# Replacing residues at the antibody interface of a RelE/ParE family toxin

The target is a type II toxin-antitoxin system RelE/ParE family toxin from Nocardiopsis; the sequence shown may be one domain of it.

Target sequence: MYKVDFDDVAKEQLRELPEHLRPPLAALMDLLELQPWSGAPYNRARPDANIRVHSLGEESQCSVIYLIVDHLELVEILRIIWVD

Starting antibody, heavy-chain then light-chain, each numbered sequentially from its first residue: VH: QVQLVQSGAEVKKPGSSVKVSCKASGYNLSYSLLNWVRQAPGQGLEWIGQIIPFIGYKNYNAKFQGRVTITVDKSTTTAYMELSSLRSEDTAVYFCAGWYNKKGGPNSYYWGQGTTVTVSS VL: DIQMTQSPSSLSASVGDRVTITCKASQDIHKNLAWYQQKPGKAPKFLIYYGDRRAWGVPDRFSGSGSGTDFTLTISSLQPEDFATYFCQQYRGSTSTFGQGTKLEIK

Predicted complex (target, then binder):
């Protein structure tokens, strides 16, 4: 299983995350522990790159940008960005 | 204690639709990765798609895109797989399978008992 | 899609034998591979995930190995209940595929 962690910017964003997005984010972290490469490429010109994105919410109101390090079995959440 | 129980066998005509249910007990499907897999008589396993309801995450095998819909009723903890425009080639046993990752507890992939769908004239 | 090819398609062995089954991916899947056991008329049983980790309650005689494209399931000492069909599954990205299966029969 991959270990999921947050960089310092993402930790600050998590502190401000609306309550209704917290359960979906927790579910996403469980997915990332198992299938981190299920996310879309952050840069569509680099489809095999290890920076990935998942969207949360029915209208994709929240984007989670993360880095995969296969060798370390690590996922680092870099940014959590939402629109209210 | 974790259990996935599926709906009973179905006999369908070509061109119709089938909706198979998968009810969870012992854990909450809304937070969990759930897959649908089928097996035609004498054949191997074929992945249909997956869902995590709380994140709005769904993916389908391209072979079934446009004919399959996977949903979860959060209030009843019941998942559904609906396959439309049925053909004789869709005759198979359909399984739901859920990934259960309990912190400090068992990690396992739990399978439903299967639902036989027969498509014939 | 990532194709999964198992070898052999079938295998005959005796109780107590050491058995290996291989699975080859058409492209790099790192360790994102699972193994399943299936007996006739039953749902598959989860054995191994992440290439080499045993699922809950799976006996120690089952072991997985490999990374990248080449993977092996090993049963160190065959028991009567181990005669079944075995499938590998890749779950690298947003889609998944199974190998065609390996039937393990009593000799």
């Amino acid at each position: 299983m991959y270990k999921v962690d947050f960089d310092d910017v993402a930790k600050e964003q998590l502190r401000e995350l609306p309550e209704h997005l917290r359960p979906p984010l927790a579910a996403l972290m469980d997915l990332l522990e198992l299938q981190p490469w299920s996310g879309a490429p952050y840069n569509r010109a680099r489809p095999d790159a290890n920076i990935r994105v998942h969207s949360l919410g029915e209208e994709s109101q929240c984007s989670v940008i993360y880095l995969i390090v296969d060798h370390l079995e690590l996922v680092e959440i870099l940014r959590i960005i939402w629109v209210d | 204690q974790v259990q996935l129980v599926q709906s009973g066998a179905e006999v369908k005509k070509p061109g119709s639709s089938v909706k198979v249910s998968c009810k969870a007990s012992g854990y909450n499907l809304s937070y969990s990765l759930l897959n649908w897999v089928r097996q035609a008589p004498g054949q191997g396993l074929e992945w249909i798609g997956q869902i995590i309801p709380f994140i709005g995450y769904k993916n389908y095998n391209a072979k079934f895109q446009g004919r399959v819909t996977i949903t979860v009723d959060k209030s009843t903890t019941t998942a559904y797989m609906e396959l439309s425009s049925l053909r004789s080639e869709d005759t198979a046993v359909y399984f739901c399978a859920g990934w259960y990752n309990k912190k400090g507890g068992p990690n396992s992939y739990y399978w439903g008992q299967g639902t036989t769908v027969t498509v014939s004239s | 899609d990532i194709q999964m090819t198992q070898s052999p398609s079938s295998l005959s062995a005796s109780v107590g034998d050491r058995v290996t089954i291989t699975c080859k991916a058409s492209q790099d899947i790192h360790k994102n591979l699972a193994w399943y056991q299936q007996k006739p008329g039953k749902a598959p049983k989860f054995l191994i995930y992440y290439g080499d980790r045993r699922a809950w309650g799976v006996p120690d005689r089952f072991s997985g190995s490999g990374s990248g494209t080449d993977f092996t399931l090993t049963i160190s000492s065959l028991q009567p209940e181990d005669f079944a069909t075995y499938f590998c599954q890749q779950y690298r990205g947003s889609t998944s595929t199974f190998g065609q299966g390996t039937k393990l029969e009593i000799k």

Every structure and every binding outcome below is a computer prediction, not a laboratory measurement.

## Step 1: heavy-chain Leu33Arg

The replacement is heavy-chain Leu33Arg, in CDR-H1. One would expect the Leu33Arg variant to bind the target far more weakly than the starting design, so Leu33 stays. In the starting model, Leu33 only grazes the target's Leu34 and Gln35. Arg33 has no reliably predicted position, so its contacts can't be read. A likely reason for the drop is that a long, charged side chain suits a spot beside a target leucine poorly.

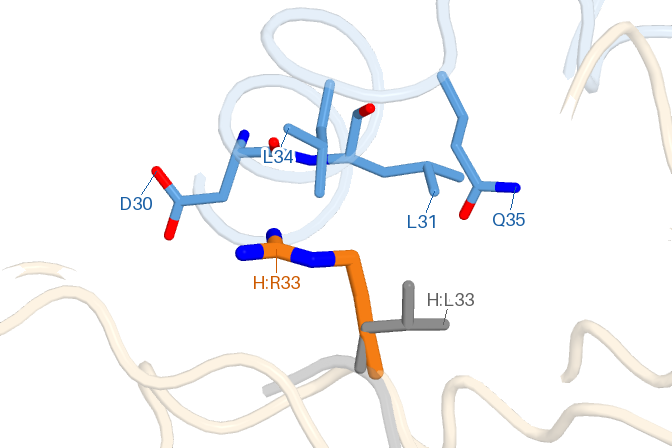
Close-up of heavy-chain Leu33Arg, old side chain in gray and new one in orange, with the target's Asp30, Leu31, Leu34 and Gln35 in blue. Each close-up shows one of several predicted models, with close polar atoms joined by dashes; the text follows the consensus of the predictions, so the two can differ.

## Step 2: heavy-chain Ile52Phe

Here heavy-chain Ile52, in CDR-H2, becomes Phe. Binding to the target is what is assessed, and the Ile52Phe variant is predicted to bind more strongly than the starting design. It becomes the best design so far. Ile52 rests against the target's Leu31; Phe52 keeps that contact and adds Ala27. The larger aromatic ring probably covers more of this greasy helix surface. Nearby, heavy-chain Ile55 also reaches Leu31, and light-chain Lys31 forms a salt bridge with Glu73, while light-chain Tyr91 loosens its hold on Gln35.

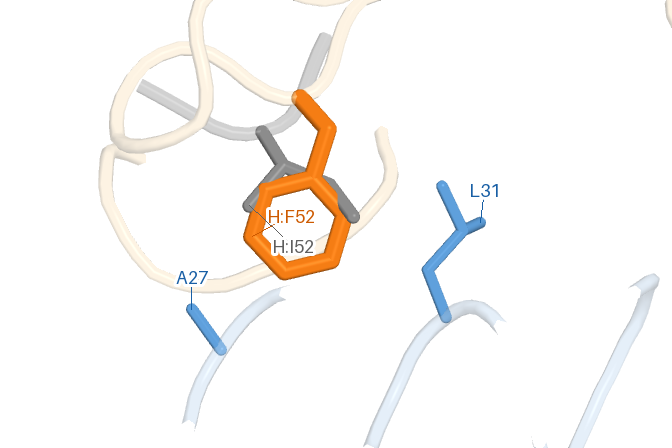
Close-up of heavy-chain Ile52Phe with the target's Ala27 and Leu31.

## Step 3: light-chain Arg92Asp

This replacement, light-chain Arg92Asp, is in CDR-L3. The Arg92Asp variant is predicted to lose affinity, and Arg92 is kept. Arg92 lies against the target's Trp37 and forms a salt bridge with Asp70. Asp92 gives up the salt bridge and has only slight contact with Trp37. The plain inference is charge: an acid now sits where a base faced the target's own acid. Light-chain His30 also loses its hydrogen bond to the backbone of Asp70, though it gains contact with Trp37.

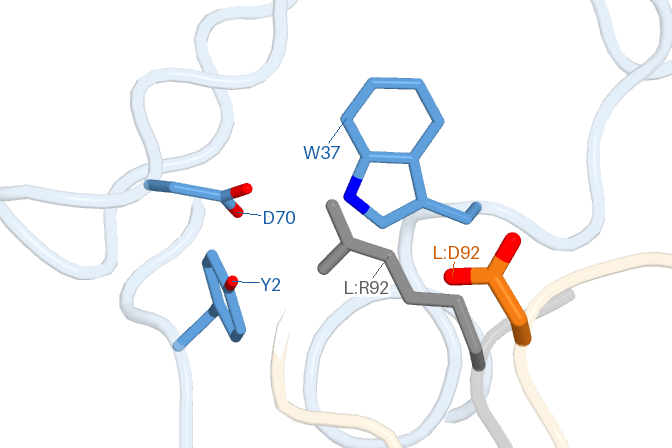
Close-up of light-chain Arg92Asp with the target's Tyr2, Trp37 and Asp70.

## Step 4: heavy-chain Tyr57Phe, light-chain Tyr91Ile and Gly93Lys

Three replacements come together: heavy-chain Tyr57Phe in CDR-H2, and light-chain Tyr91Ile and Gly93Lys in CDR-L3. One would expect this variant to bind the target about as tightly as the best design so far, which is not replaced. Phe57 touches the same target residues as Tyr57 did: Leu31, Ser38 and His54. Ile91 settles against Gln35, which Tyr91 met only lightly. Lys93 forms a new salt bridge with Asp48, but the one between light-chain Lys31 and Glu73 disappears. Those charge changes may offset each other, though the three effects can't be separated.

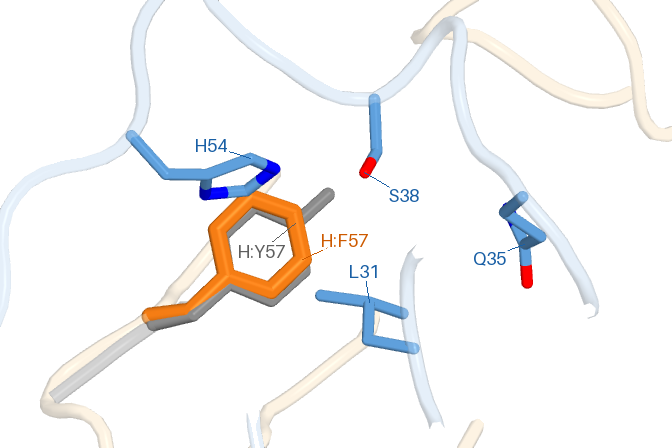
Close-up of heavy-chain Tyr57Phe with the target's Leu31, Gln35, Ser38 and His54.

## Step 5: heavy-chain Tyr57Phe and Tyr109Val, light-chain Gly93Ser

Tyr57Phe returns, now with heavy-chain Tyr109Val in CDR-H3 and light-chain Gly93Ser in CDR-L3. Judged on binding to the target, this variant is predicted to bind more strongly than the best design so far, and all three replacements are carried forward. Phe57 again keeps the contacts of Tyr57. Position 109 has no steady target contact before or after, and Ser93 has none either. Elsewhere, light-chain Asn32 gains a hydrogen bond to Tyr2 and Tyr91 settles on Gln35, but Arg92 loses its salt bridge with Asp70. The contacts don't clearly explain the gain, and no single replacement can claim it.

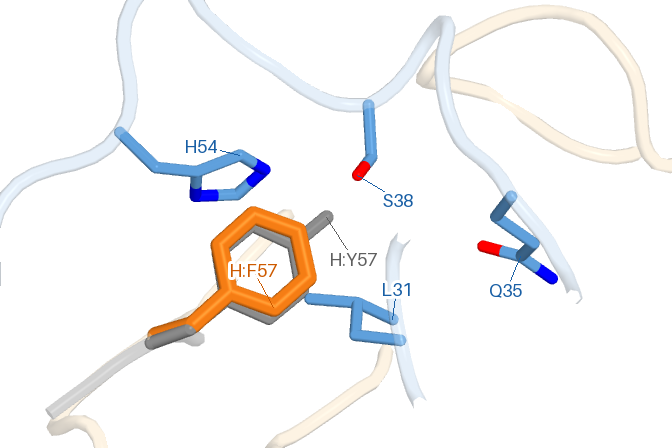
Close-up of heavy-chain Tyr57Phe with the target's Leu31, Gln35, Ser38 and His54.

## Step 6: heavy-chain Gly56Asp, light-chain Tyr49His and Tyr91Ser

The replacements are heavy-chain Gly56Asp in CDR-H2, light-chain Tyr49His in the framework and light-chain Tyr91Ser in CDR-L3. This variant is predicted to lose a great deal of affinity, and none of the three is kept. Yet the contacts hardly move: His49 still meets the target's Met1, Ser91 still meets Gln35, and position 56 has no steady contact either way. Heavy-chain Ile55 lets go of Ala27. That seems too little to account for so large a drop, so the cause remains open.

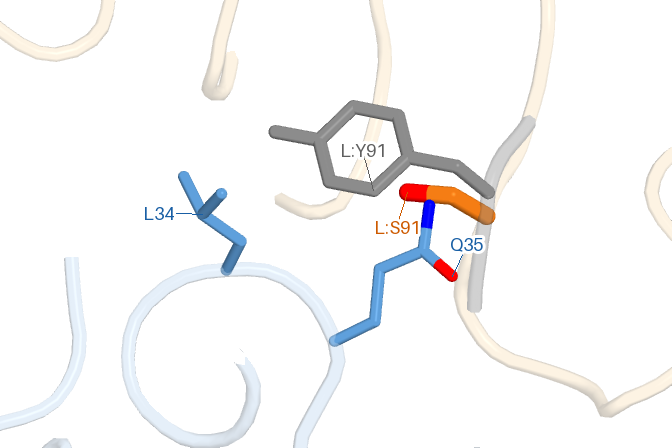
Close-up of light-chain Tyr91Ser with the target's Leu34 and Gln35.

## Step 7: heavy-chain Ile55Met and Phe57Val, light-chain Tyr49Ser

Two replacements are in CDR-H2, heavy-chain Ile55Met and Phe57Val; the third is light-chain Tyr49Ser in the framework. One would expect this variant to bind the target far more weakly than the best design so far, which stands. Met55 keeps Ala27, Leu28 and Leu56 but drops Pro24. Val57 loses Leu31 and Ser38, with only light contact left at His54 and Ser55. Ser49 no longer reaches Met1. Lost side-chain bulk at 57 and 49 is a reasonable suspect, but the shares can't be divided.

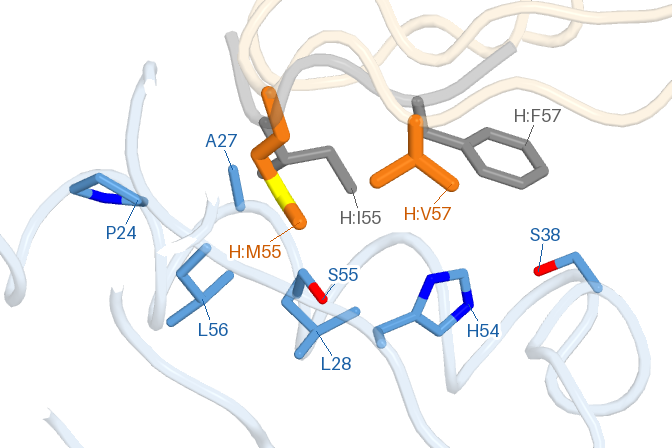
Close-up of heavy-chain Ile55Met and Phe57Val with the target's Pro24, Ala27, Leu28, Ser38, His54, Ser55 and Leu56.

## Step 8: heavy-chain Phe57Tyr and Trp99Tyr, light-chain Tyr50Val

Heavy-chain Phe57 goes back to Tyr, alongside heavy-chain Trp99Tyr in CDR-H3 and light-chain Tyr50Val in CDR-L2. Assessed for binding to the target, this variant is predicted to bind less strongly than the best design so far, so nothing changes hands. Tyr57 matches the contacts of Phe57, and Tyr99 still meets Leu34. The clearest local loss is at position 50: Tyr50 touches Met1, Tyr2 and Glu73 and hydrogen-bonds to Glu73, whereas Val50 keeps only Met1. Valine's side chain can't form hydrogen bonds, which may contribute, but the replacements were not separated.

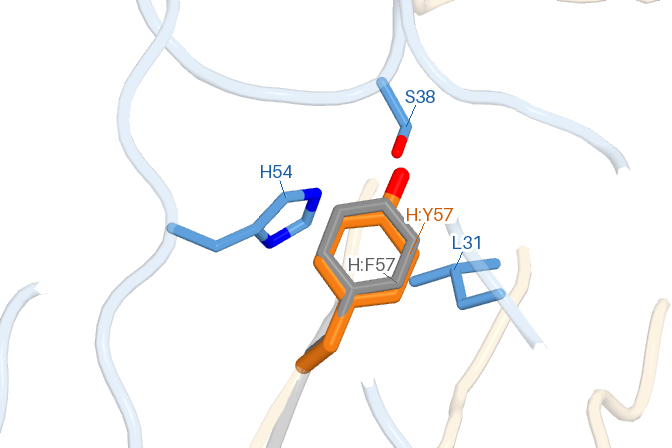
Close-up of heavy-chain Phe57Tyr with the target's Leu31, Ser38 and His54.

## Step 9: heavy-chain Leu33Val and Phe54Ile, light-chain Arg92Lys

This step combines heavy-chain Leu33Val in CDR-H1, heavy-chain Phe54Ile in CDR-H2 and light-chain Arg92Lys in CDR-L3. The variant is predicted to lose affinity, and the best design so far is unchanged. Val33 only skims Leu31 and Gln35, which Leu33 held more firmly. Ile54 keeps Ala27 but leaves Pro23 and Pro24. Lys92 still lies against Trp37. The shorter side chain at 33 may be part of the problem; the grouping prevents a firmer claim.

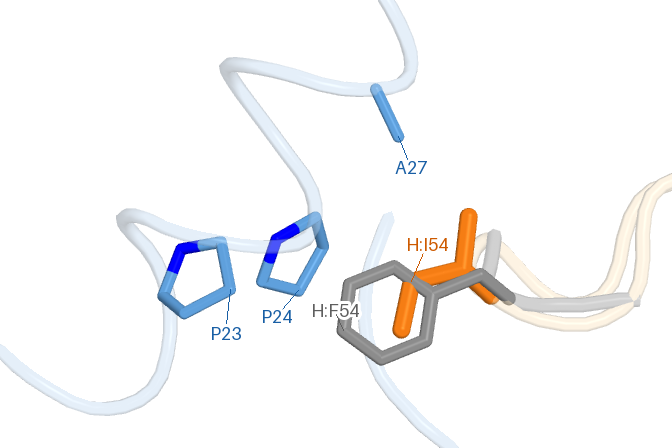
Close-up of heavy-chain Phe54Ile with the target's Pro23, Pro24 and Ala27.

## Step 10: light-chain Arg53Asn

The single replacement is light-chain Arg53Asn, in CDR-L2. One would expect the Arg53Asn variant to bind the target about as tightly as the best design so far, and Arg53 stays. In the current model Arg53 rests against Met1, and Asn53 has no steady target contact. Evidently that contact adds little to the prediction.

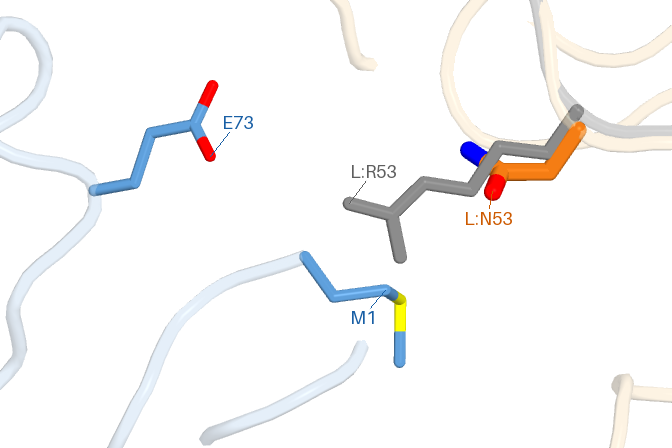
Close-up of light-chain Arg53Asn with the target's Met1 and Glu73.

## Step 11: heavy-chain Phe54Ala

Heavy-chain Phe54, in CDR-H2, is now replaced alone, by Ala. In terms of binding to the target, the Phe54Ala variant is predicted to bind more strongly than the best design so far, and it takes that place. Phe54 covers Pro23, Pro24 and Ala27, while Ala54 makes only light contact with Pro24 and Ala27. Heavy-chain Tyr31 moves onto Ala27, but Ile55 leaves Ala27 and Phe57 leaves Leu31. Contacts alone would not have suggested a gain, and they don't explain it.

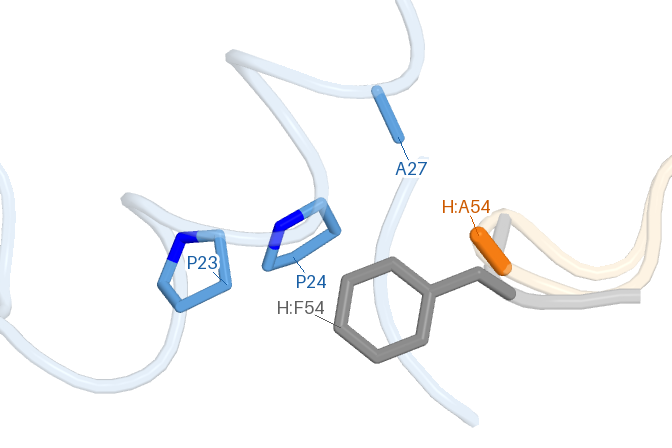
Close-up of heavy-chain Phe54Ala with the target's Pro23, Pro24 and Ala27.

## Step 12: light-chain His30Asn

This replacement is light-chain His30Asn, in CDR-L1. The His30Asn variant is predicted to keep its affinity, more or less, and His30 remains. His30 touches Asp70 and hydrogen-bonds to its backbone; Asn30 still touches Asp70 but hydrogen-bonds to Tyr2 instead. One polar contact probably stands in for another. Light-chain Tyr91 loses Gln35.

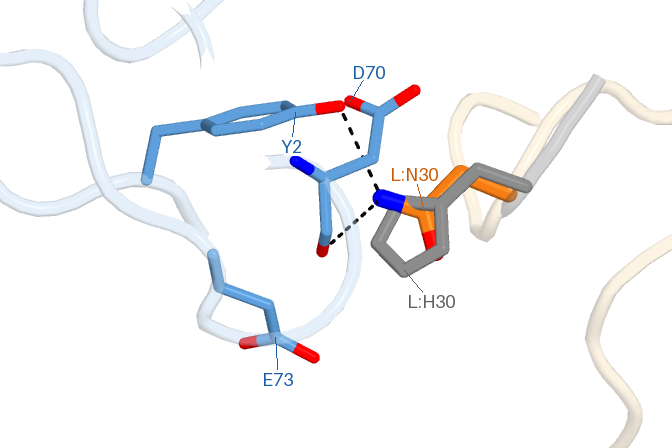
Close-up of light-chain His30Asn with the target's Tyr2, Asp70 and Glu73.

## Step 13: light-chain Ser96Phe

Light-chain Ser96, in CDR-L3, becomes Phe. One would expect the Ser96Phe variant to bind the target more weakly than the best design so far, so Ser96 is retained. Ser96 has no steady target contact, whereas Phe96 lies against Gln35, and the backbone of light-chain Ser93 hydrogen-bonds to Gln35 too. Against that, heavy-chain Trp99 loses Leu34, heavy-chain Asn101 loses its hydrogen bond to the backbone of Asp30, and light-chain Tyr50 loses Tyr2. The bulky ring may disturb its neighbors more than its own contact repays.

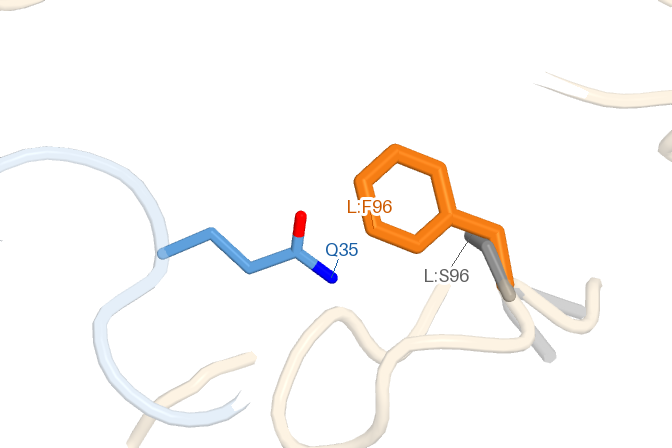
Close-up of light-chain Ser96Phe with the target's Gln35.

## Step 14: light-chain Asn32Met

The replacement is light-chain Asn32Met, in CDR-L1. With binding to the target as the test, the Asn32Met variant is predicted to bind about as strongly as the best design so far, and Asn32 stays. Asn32 hydrogen-bonds to Tyr2; Met32 instead lies against Tyr2 and Pro36. Greasy contact probably makes up for the lost polar one. Light-chain His30 also shifts from Asp70 to Tyr2 and Glu73.

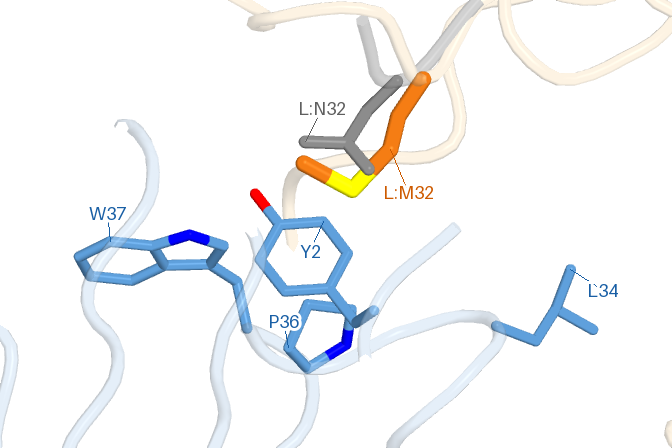
Close-up of light-chain Asn32Met with the target's Tyr2, Leu34, Pro36 and Trp37.

## Step 15: heavy-chain Ser108Lys

Heavy-chain Ser108, in CDR-H3, becomes Lys. The Ser108Lys variant is predicted to keep its affinity, roughly, and it is not adopted. Neither side chain has a steady target contact. Heavy-chain Lys103 loses its salt bridges with Asp30 and Glu33, perhaps because a second positive charge disturbs the loop, yet the predicted outcome hardly responds.

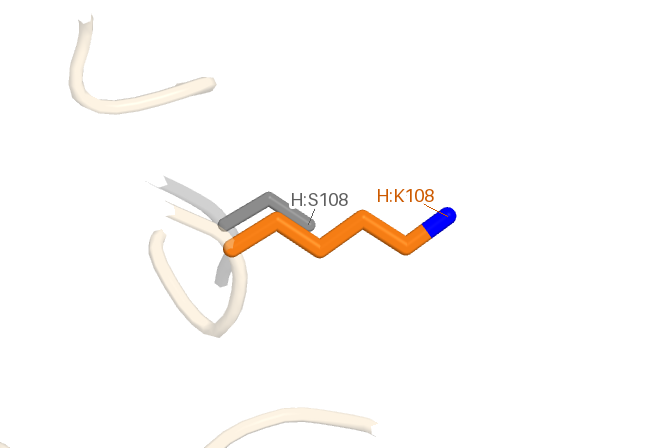
Close-up of heavy-chain Ser108Lys, with no target residue close enough to be drawn.

## The final design and what this target wants

The overall best is the design from step 11, predicted to bind far better than the starting antibody. It carries heavy-chain Ile52Phe, Phe54Ala, Tyr57Phe and Tyr109Val, and light-chain Gly93Ser.

Final design: VH: QVQLVQSGAEVKKPGSSVKVSCKASGYNLSYSLLNWVRQAPGQGLEWIGQIFPAIGFKNYNAKFQGRVTITVDKSTTTAYMELSSLRSEDTAVYFCAGWYNKKGGPNSVYWGQGTTVTVSS VL: DIQMTQSPSSLSASVGDRVTITCKASQDIHKNLAWYQQKPGKAPKFLIYYGDRRAWGVPDRFSGSGSGTDFTLTISSLQPEDFATYFCQQYRSSTSTFGQGTKLEIK

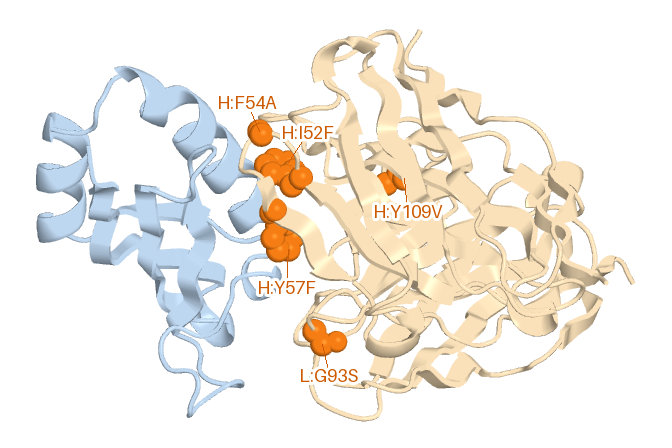
The whole final complex, target in pale blue and binder in pale orange, with the side chains that differ from the start shown as orange spheres.

The predictions favor a greasy heavy-chain face against the target's Ala27, Leu28, Leu31 and Leu34. Position 52 wants a large aromatic, and 33 wants leucine: arginine is much worse alone, and valine appears in a weaker group. At 57, Phe and Tyr make the same contacts, while Val falls in a much weaker group, so an aromatic looks safer. Position 54 favors small Ala over Phe, for reasons the contacts don't show. Ile55 and Trp99 are sensible to keep, though neither was tested alone.

On the light-chain side, avoid an acid at 92, near Asp70, and a bulky aromatic at 96. Keeping Tyr at 49 and 50 is prudent, since their replacements appear only in weaker groups. Positions 30, 32 and 53 look tolerant of the single changes tried. The target's acids, Asp30, Glu33, Asp70 and Glu73, invite basic or hydrogen-bonding partners, but steps 5 and 15 show that losing a salt bridge need not lower predicted binding.